# Tuning a minibinder against a DUF1330 protein from Acinetobacter

The surface this binder covers lies where helices meet strands on a DUF1330 domain-containing protein from Acinetobacter. Methionine, phenylalanine and isoleucine side chains form an oily patch there, with lysines and polar groups around its rim.

Target sequence: MSAYWVAHVNIKNKEKFTEYMNLAFKIVDKYHGKILVCGGTSESLEGHQFQQHVIIEFENLHAARTCYFSQDYQQAKTVRENAAEVMVNLLESL

Starting binder, 84 residues: SRAERRREVRRLIRELLRIKRVIARRGDSSTWGRLGMLLGMYFSGIITPVELAEEIMKVLREAGEPELYRRARRVYREFRRLSR

Predicted structure:
Amino acid sequence: MSAYWVAHVNIKNKEKFTEYMNLAFKIVDKYHGKILVCGGTSESLEGHQFQQHVIIEFENLHAARTCYFSQDYQQAKTVRENAAEVMVNLLESL
Amino acid sequence: SRAERRREVRRLIRELLRIKRVIARRGDSSTWGRLGMLLGMYFSGIITPVELAEEIMKVLREAGEPELYRRARRVYREFRRLSR
């Protein structure tokens, strides 16, 4: 069963966020995440507003969790500290 | 004219989208994601066309894509010309 990393982003510091994403996408690839959605047109219809949205598919929930809690991802995460507002959810497809 | 400039900017953005589609066909997910985020930042007004093309060139150079790099460099030069 696939799992999905769903992220929503409001960028505050474009230089720091660019540094973070350059690290993060390489880490996602290392842990076999498949990027399904990134950078397309988005329309916020209701609720909290975000500028950017990312959907990454993993083989299963364990794989997605392993990526998120890995040392290299957690180190990359500190690069975006105070550079963006980020919401991340891990979802399992049944 | 302003209308011509806007049309040319849109044409050049479509060229960058073509580069992203080539990367998708090659299965380089990391490079594809980085290009997507940069384009998303542009569409959200966070970076300028010149900044977008410049960052895409860096990504493509790192990815070892000399042909796509040259295409992005041509787009960069056009954005620089249009920004004057």
């Amino acid at each position: 069963m696939s799992a999905y990393w769903v992220a929503h982003v409001n960028i505050k510091n474009k230089e720091k966020f660019t540094e973070y994403m350059n690290l993060a996408f390489k880490i996602v690839d290392k842990y076999h995440g498949k990027i399904l959605v990134c950078g397309g047109t988005s329309e916020s219809l209701e609720g909290h507003q975000f500028q950017q949205h990312v959907i990454i598919e993993f083989e299963n929930l364990h794989a997605a969790r392993t990526c998120y809690f890995s040392q290299d991802y957690q180190q990359a995460k500190t690069v975006r500290e105070n550079a963006a507002e980020v919401m991340v959810n891990l979802l399992e497809s049944l | 004219s302003r209308a011509e400039r806007r049309r040319e900017v849109r044409r050049l953005i479509r060229e960058l989208l073509r580069i992203k589609r080539v990367i998708a066909r090659r299965g380089d997910s990391s490079t594809w994601g980085r290009l997507g985020m940069l384009l998303g930042m542009y569409f959200s007004g966070i970076i300028t066309p010149v900044e977008l093309a410049e960052e895409i060139m860096k990504v493509l150079r790192e990815a070892g894509e000399p042909e796509l790099y040259r295409r992005a460099r041509r787009v960069y030069r056009e954005f620089r010309r249009l920004s004057r």

In the starting model, the binder's second helix lay across the patch, with its M37 against the target's F17, M21, F25, C38 and Q52. From the third helix, E51 and E62 formed salt bridges to the target's K14 and K26.

Every structure and every effect on binding here was computed by a prediction model, and none was measured. In each trial, a script made mutations in the binder on top of the current lead, the best design up to that point.

## The lysine rim and the central patch

Trial 1 made I46->V and E51->Q, which conferred diminished predicted binding compared with the starting design. The shorter valine still touched the target's K14 but lost its I11 and Q51. The binder's new glutamine offered K14 a hydrogen bond in place of a salt bridge, probably a poorer match for a positive charge.

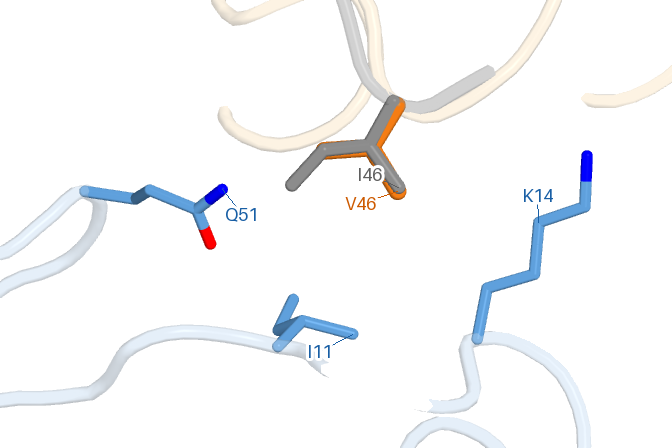
I46->V near the target's I11, K14 and Q51, with the old side chain gray, the new one orange and target residues blue. The close-ups each come from a single predicted structure, whose polar contacts are dashed; the text follows the consensus of the predictions, so the two can differ.

For the M37->L and E62->A variant in trial 2, the predicted strength of binding shrank sharply. Leucine touched the same target residues as methionine, while alanine gave up the salt bridge to the target's K26. The lost charge pair could be responsible, as could a branched side chain fitting the patch less snugly.

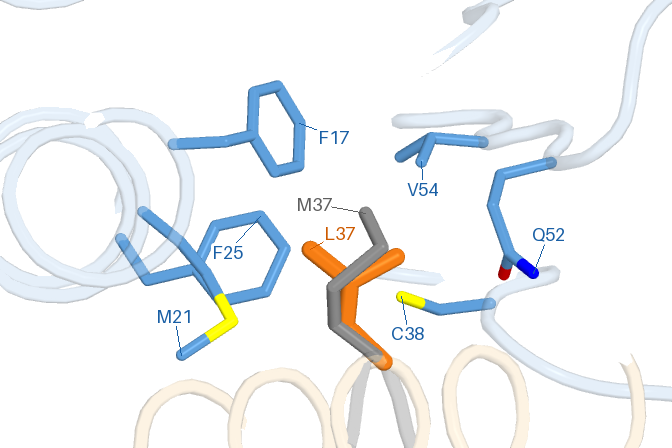
M37->L among the target's F17, M21, F25, C38, Q52 and V54.

What M41->E and E51->N did in trial 3 was greatly reduce modelled binding. The salt bridge to the target's K14 passed to the new glutamate, and the asparagine found no lasting partner. That arrangement put a charge against the target's oily I11, which may have been costly.

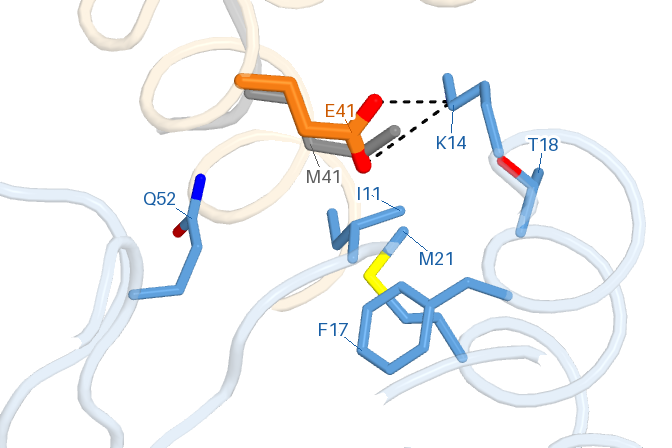
M41->E beside the target's I11, K14, F17 and M21.

## Along the second helix

Trial 4 modified the binder through R34->A and G36->S, and its predicted affinity rose. Arginine had hydrogen-bonded to the target's N22 and leaned on F25, but it also held a positive charge near the target's K26. Alanine only grazed this surface, so relief from repulsion may have outweighed the lost contacts.

Meanwhile, the new serine settled against the target's C38, which glycine had hardly reached, and the binder's S29 gained a hydrogen bond to the target's D29. Either mutation could have driven the gain, and both went forward in the current lead.

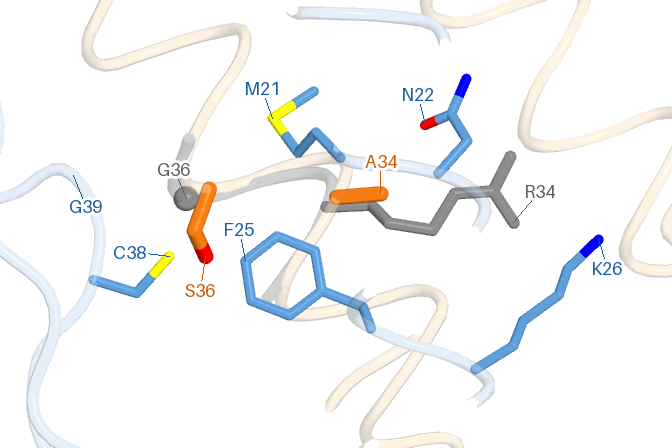
R34->A and G36->S with the target's M21, N22, F25, K26, C38 and G39.

The G33->N and M37->Y variant of trial 5 was predicted to be a much weaker binder than the current lead. The binder docked differently: asparagine hydrogen-bonded to the target's D29 and nearby backbone, while tyrosine lay on the target's M21, N22 and F25, away from F17, C38 and Q52. Crowding at position 33, or the difficulty of burying tyrosine's hydroxyl, could have prompted the shift.

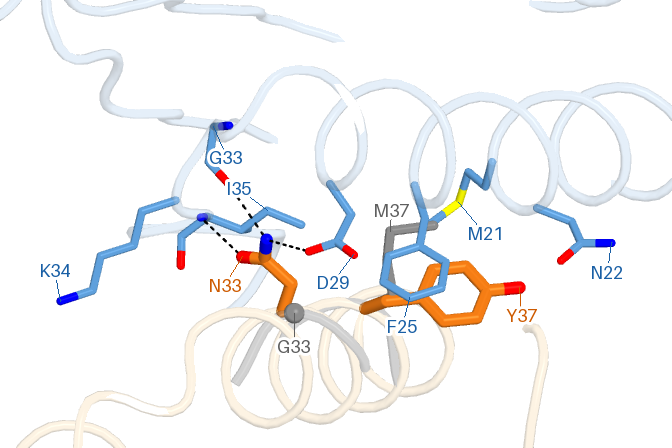
M37->Y and G33->N near the target's M21, N22, F25, D29 and I35, with the old binder laid onto the new pose.

In trial 6, S30->R and S44->Q conferred weaker computed binding than the current lead had. Arginine extended its reach to the target's D29 but brought a positive charge alongside K26, and the binder's S29 lost its hydrogen bond. Glutamine traded serine's bond with the target's Q52 for one to the backbone of the target's Q51.

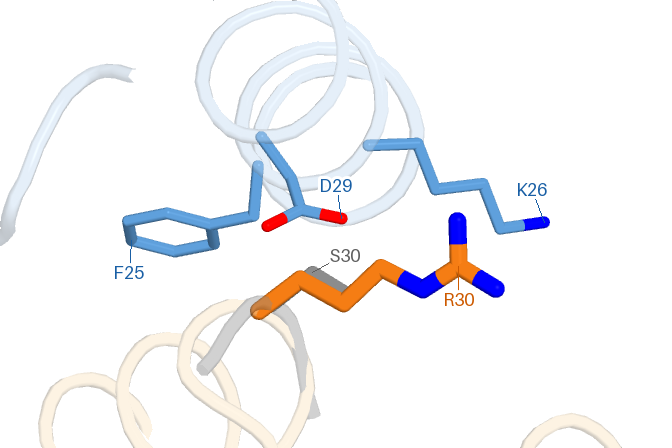
S30->R next to the target's F25, K26 and D29.

With L38->Y and E51->A in trial 7, the expected strength of binding dropped steeply. Tyrosine kept leucine's contact with the target's M21 and added T18, but alanine could not pair with the target's K14. The extra packing apparently did not make up for losing that salt bridge and the binder's S29 hydrogen bond.

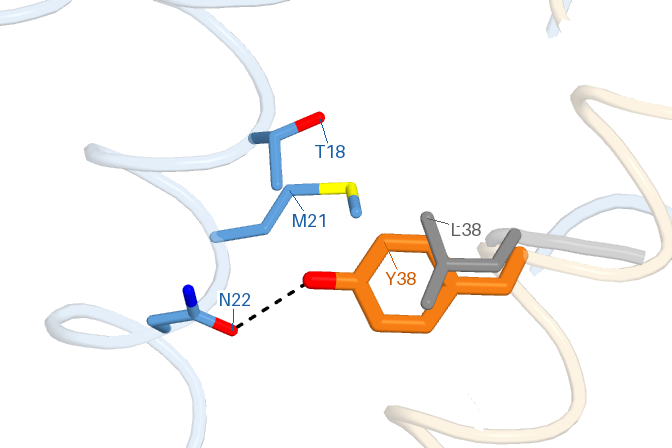
L38->Y beside the target's T18, M21 and N22.

## The loop and the outer helices

The effect of I46->R and E51->H in trial 8 was to cut predicted binding substantially. Arginine hydrogen-bonded to the target's Q51 and K14, the latter through its own backbone, while histidine only brushed K14. Despite the added contacts, the target's lysine now had a positive neighbor and no acidic partner, a likely reason for the decline.

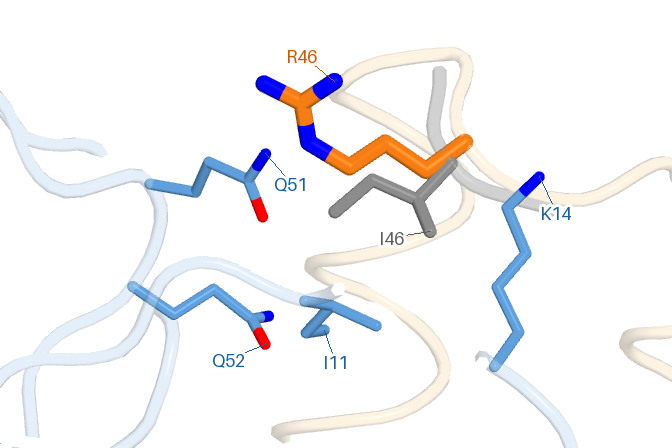
I46->R near the target's I11, K14, Q51 and Q52.

Trial 9 introduced R11->A and R80->E, and modelled affinity held roughly steady. These positions, in the binder's first and fourth helices, had no persistent contact with the target before or after. Charge away from the interface seemed to matter little, and the current lead was kept.

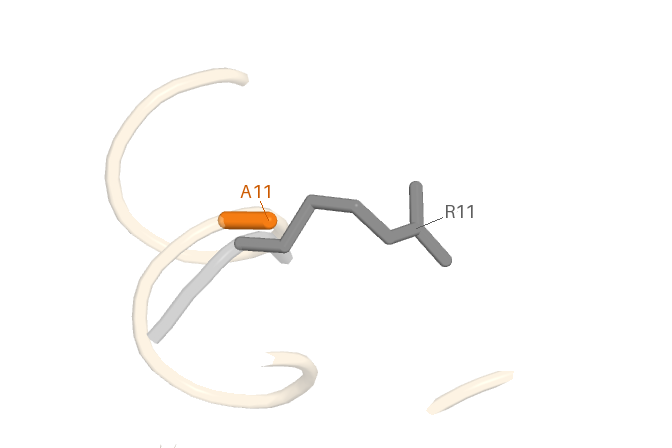
R11->A on the binder, with no target residue close enough to draw.

## Where the second helix meets the target

In trial 10, the S29->Y and G33->M variant was a far weaker predicted binder than the current lead. Tyrosine lost serine's hydrogen bond to the target's D29, and methionine pressed into the target's F25, V28, D29 and I35. The binder's W32 and M37 came away from the target's I35 and F17 respectively, suggesting that the added bulk wedged the helix out of place.

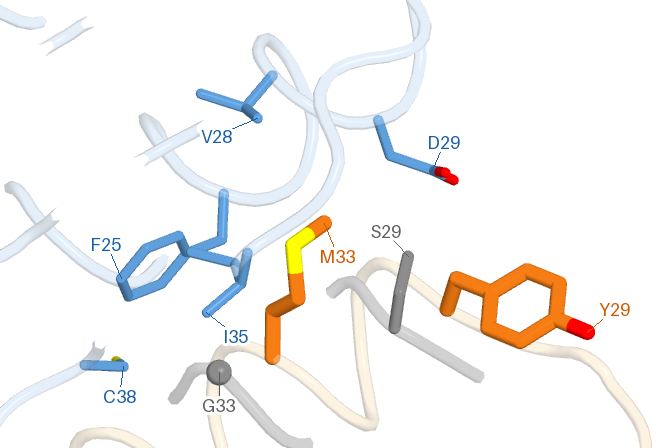
G33->M and S29->Y with the target's F25, V28, D29, I35 and C38.

Judged against the current lead, S36->H and E51->D in trial 11 conferred greatly diminished binding in the model. Histidine still touched the target's C38, and aspartate still paired with K14, so those contacts alone do not explain the result. A bulkier ring or a shorter acid may have shifted the binder, whose W32 and S44 lost their partners, the target's I35 and Q52.

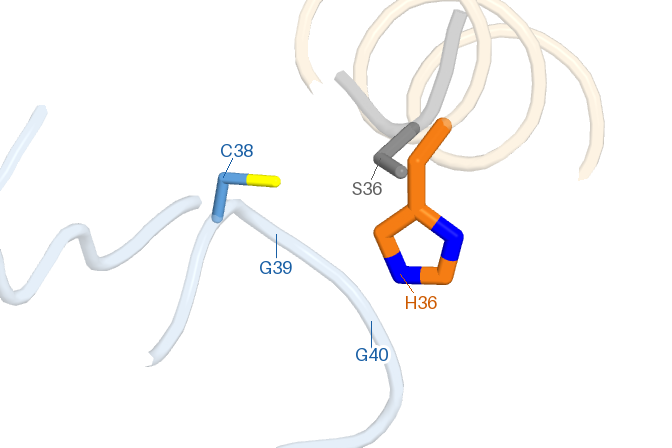
S36->H by the target's C38, G39 and G40.

For trial 12's L38->N and E51->K variant, computed binding strength shrank considerably. Polar asparagine made only glancing contact with the target's M21, where leucine had rested. Lysine formed a salt bridge with the target's E15 in place of the original one with K14, an exchange that did not rescue the pair.

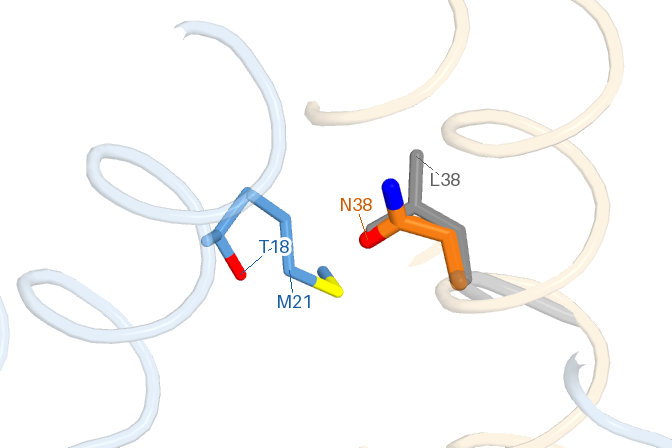
L38->N near the target's T18 and M21.

What G33->M and E62->D did in trial 13 was lower predicted binding by a wide margin. Methionine again pushed against the target's F25, V28, D29 and I35, while aspartate lost what had become a faint contact with the target's K26. With so little changing at position 62, this strengthened the inference that position 33 has no room for a large side chain.

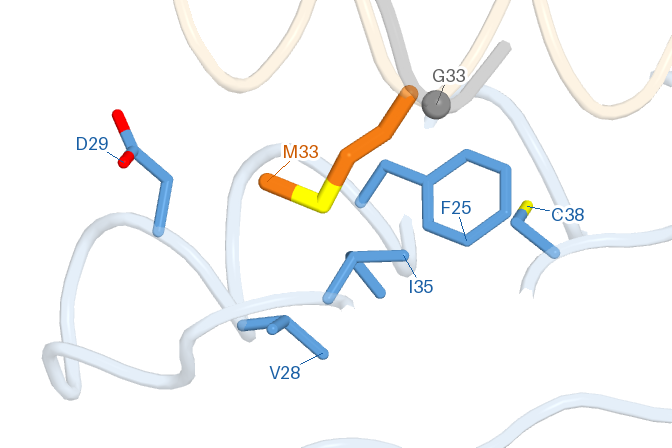
G33->M against the target's F25, V28, D29, I35 and C38.

## The hydrophobic center

Through L38->W and M41->S in trial 14, the binder's expected affinity fell a long way. Tryptophan spread from the target's M21 to its I11, K14 and T18. Serine gave up methionine's packing on I11 and hydrogen-bonded to the target's Q52, while the binder's S44 lost its own bond to that residue.

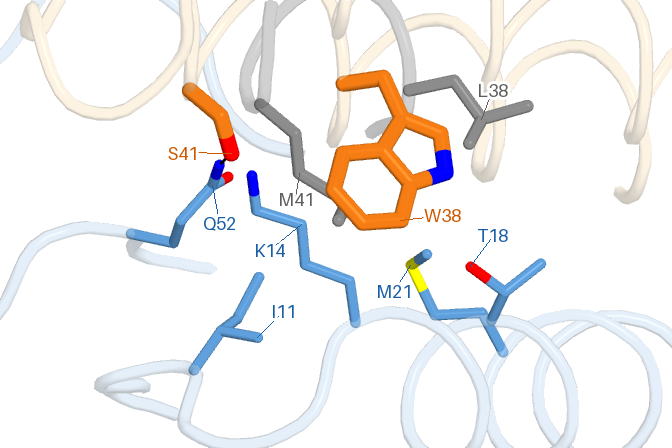
L38->W and M41->S with the target's I11, K14, T18, M21 and Q52.

Trial 15's A34->G and M41->S variant was also modelled as much weaker than the current lead. Serine made the same switch from the target's I11 to Q52, and the binder's L38 slipped off the target's M21. Glycine tends to loosen a helix, but the results of both serine trials point toward a need for hydrophobic cover over I11.

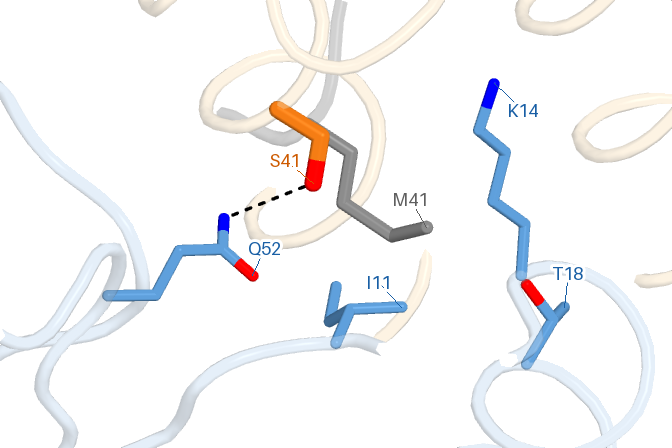
M41->S near the target's I11, K14, T18 and Q52.

In trial 16, M37->F and F43->R conferred improved predicted binding over the current lead. Phenylalanine kept all of methionine's partners, reached the target's I11 and V54 as well, and hydrogen-bonded to Q52 through its backbone. Its ring plausibly filled the patch better than methionine or leucine, without tyrosine's polar tip.

At position 43, arginine replaced a side chain with no stable target contact and hydrogen-bonded to the backbone of the target's G39. The binder's S44 lost its bond to Q52. The two mutations were not tested separately, and both joined the current lead.

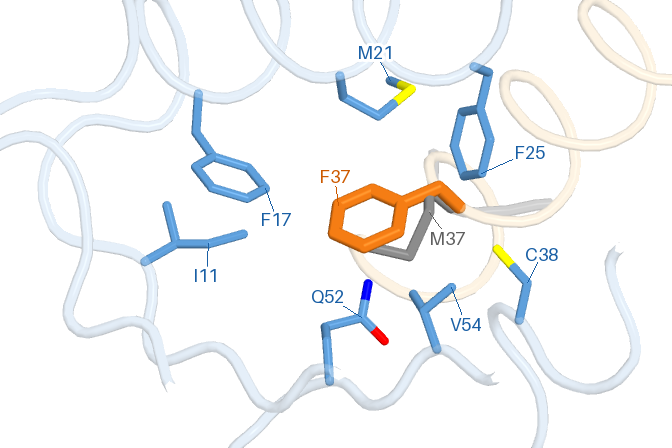
M37->F among the target's I11, F17, M21, F25, C38, Q52 and V54.

## The edges of the interface

With S29->N and R61->E in trial 17, the predicted strength of binding persisted at about the same level. Asparagine lost serine's hydrogen bond to the target's D29, and position 61 stayed clear of the target. That bond therefore looked dispensable, though neither mutation was kept.

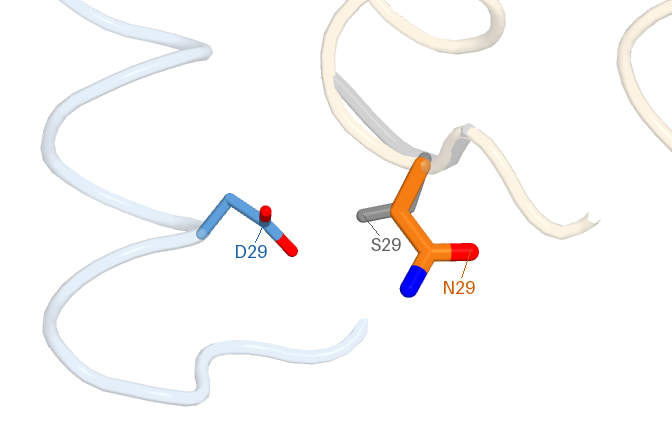
S29->N beside the target's D29.

Trial 18's I46->V and R84->Q essentially left computed binding as it was, and the current lead stayed. Valine rested on the target's I11 instead of its K14 and Q51, while the binder's last residue remained out of contact. Tolerance of valine here hints that E51->Q caused the decline in trial 1, although the surrounding design had since changed.

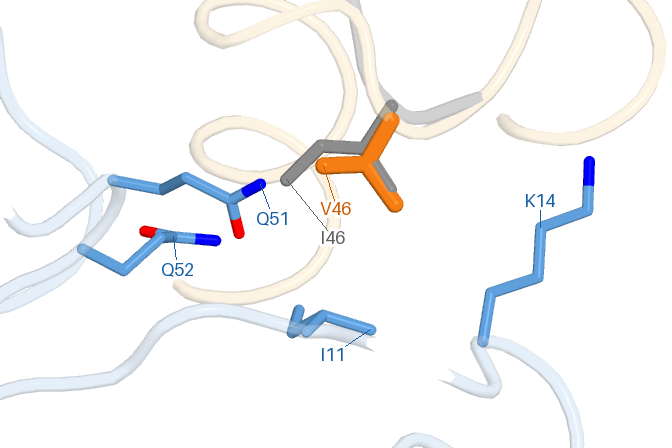
I46->V near the target's I11, K14, Q51 and Q52.

Trial 19 brought in S30->L and I47->L, and predicted affinity fell sharply. Leucine 30 touched the target's F25 and K26 as serine had, and position 47 still only skimmed the target's K14. The binder's S29 lost its hydrogen bond, but that had been tolerated in trial 17, so the contacts leave this drop largely unexplained.

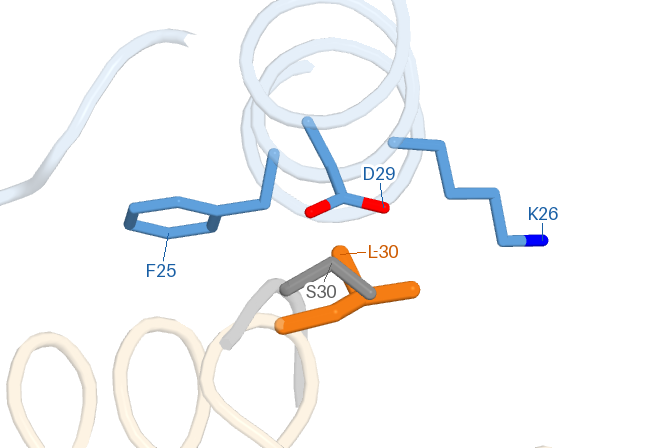
S30->L beside the target's F25, K26 and D29.

## What this target wants

The best design came from trial 16 and carried R34->A, G36->S, M37->F and F43->R. It was predicted to bind far better than the starting design, with a confidently modelled interface.

Final binder: SRAERRREVRRLIRELLRIKRVIARRGDSSTWGALSFLLGMYRSGIITPVELAEEIMKVLREAGEPELYRRARRVYREFRRLSR

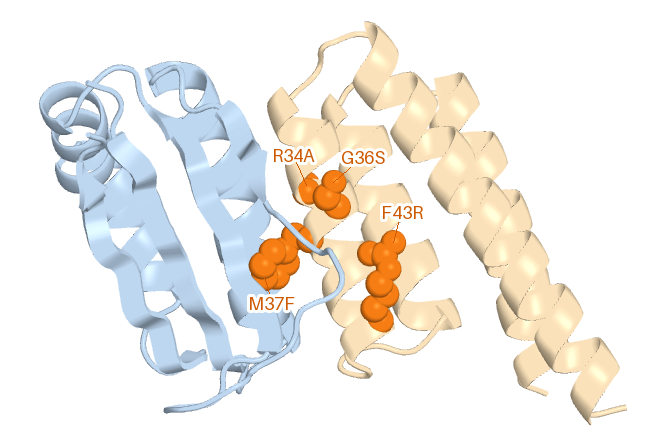
The final complex, with the target pale blue, the binder pale orange and side chains that differ from the start as orange spheres.

Since mutations always came in pairs, the preferences at single positions are inferences. The predictions favor a hydrophobic center on the binder's second helix: phenylalanine at 37 in the patch around the target's F17, M21 and F25, leucine at 38 on M21, and methionine at 41 on I11. Nearby they favor small side chains, with glycine at 33, alanine at 34 and serine at 30 and 36.

Around the rim, they favor the binder's E51 and E62 facing the target's K14 and K26, and its R43 reaching the backbone of the target's G39. Every variant that replaced E51 was predicted to be weaker, even with aspartate. The changes to avoid appear to be bulk at 33, polar side chains at 38 or 41, and positive charge beside the target's lysines. Extra contacts alone were a poor guide, as the larger side chains that added them often belonged to weaker predicted binders.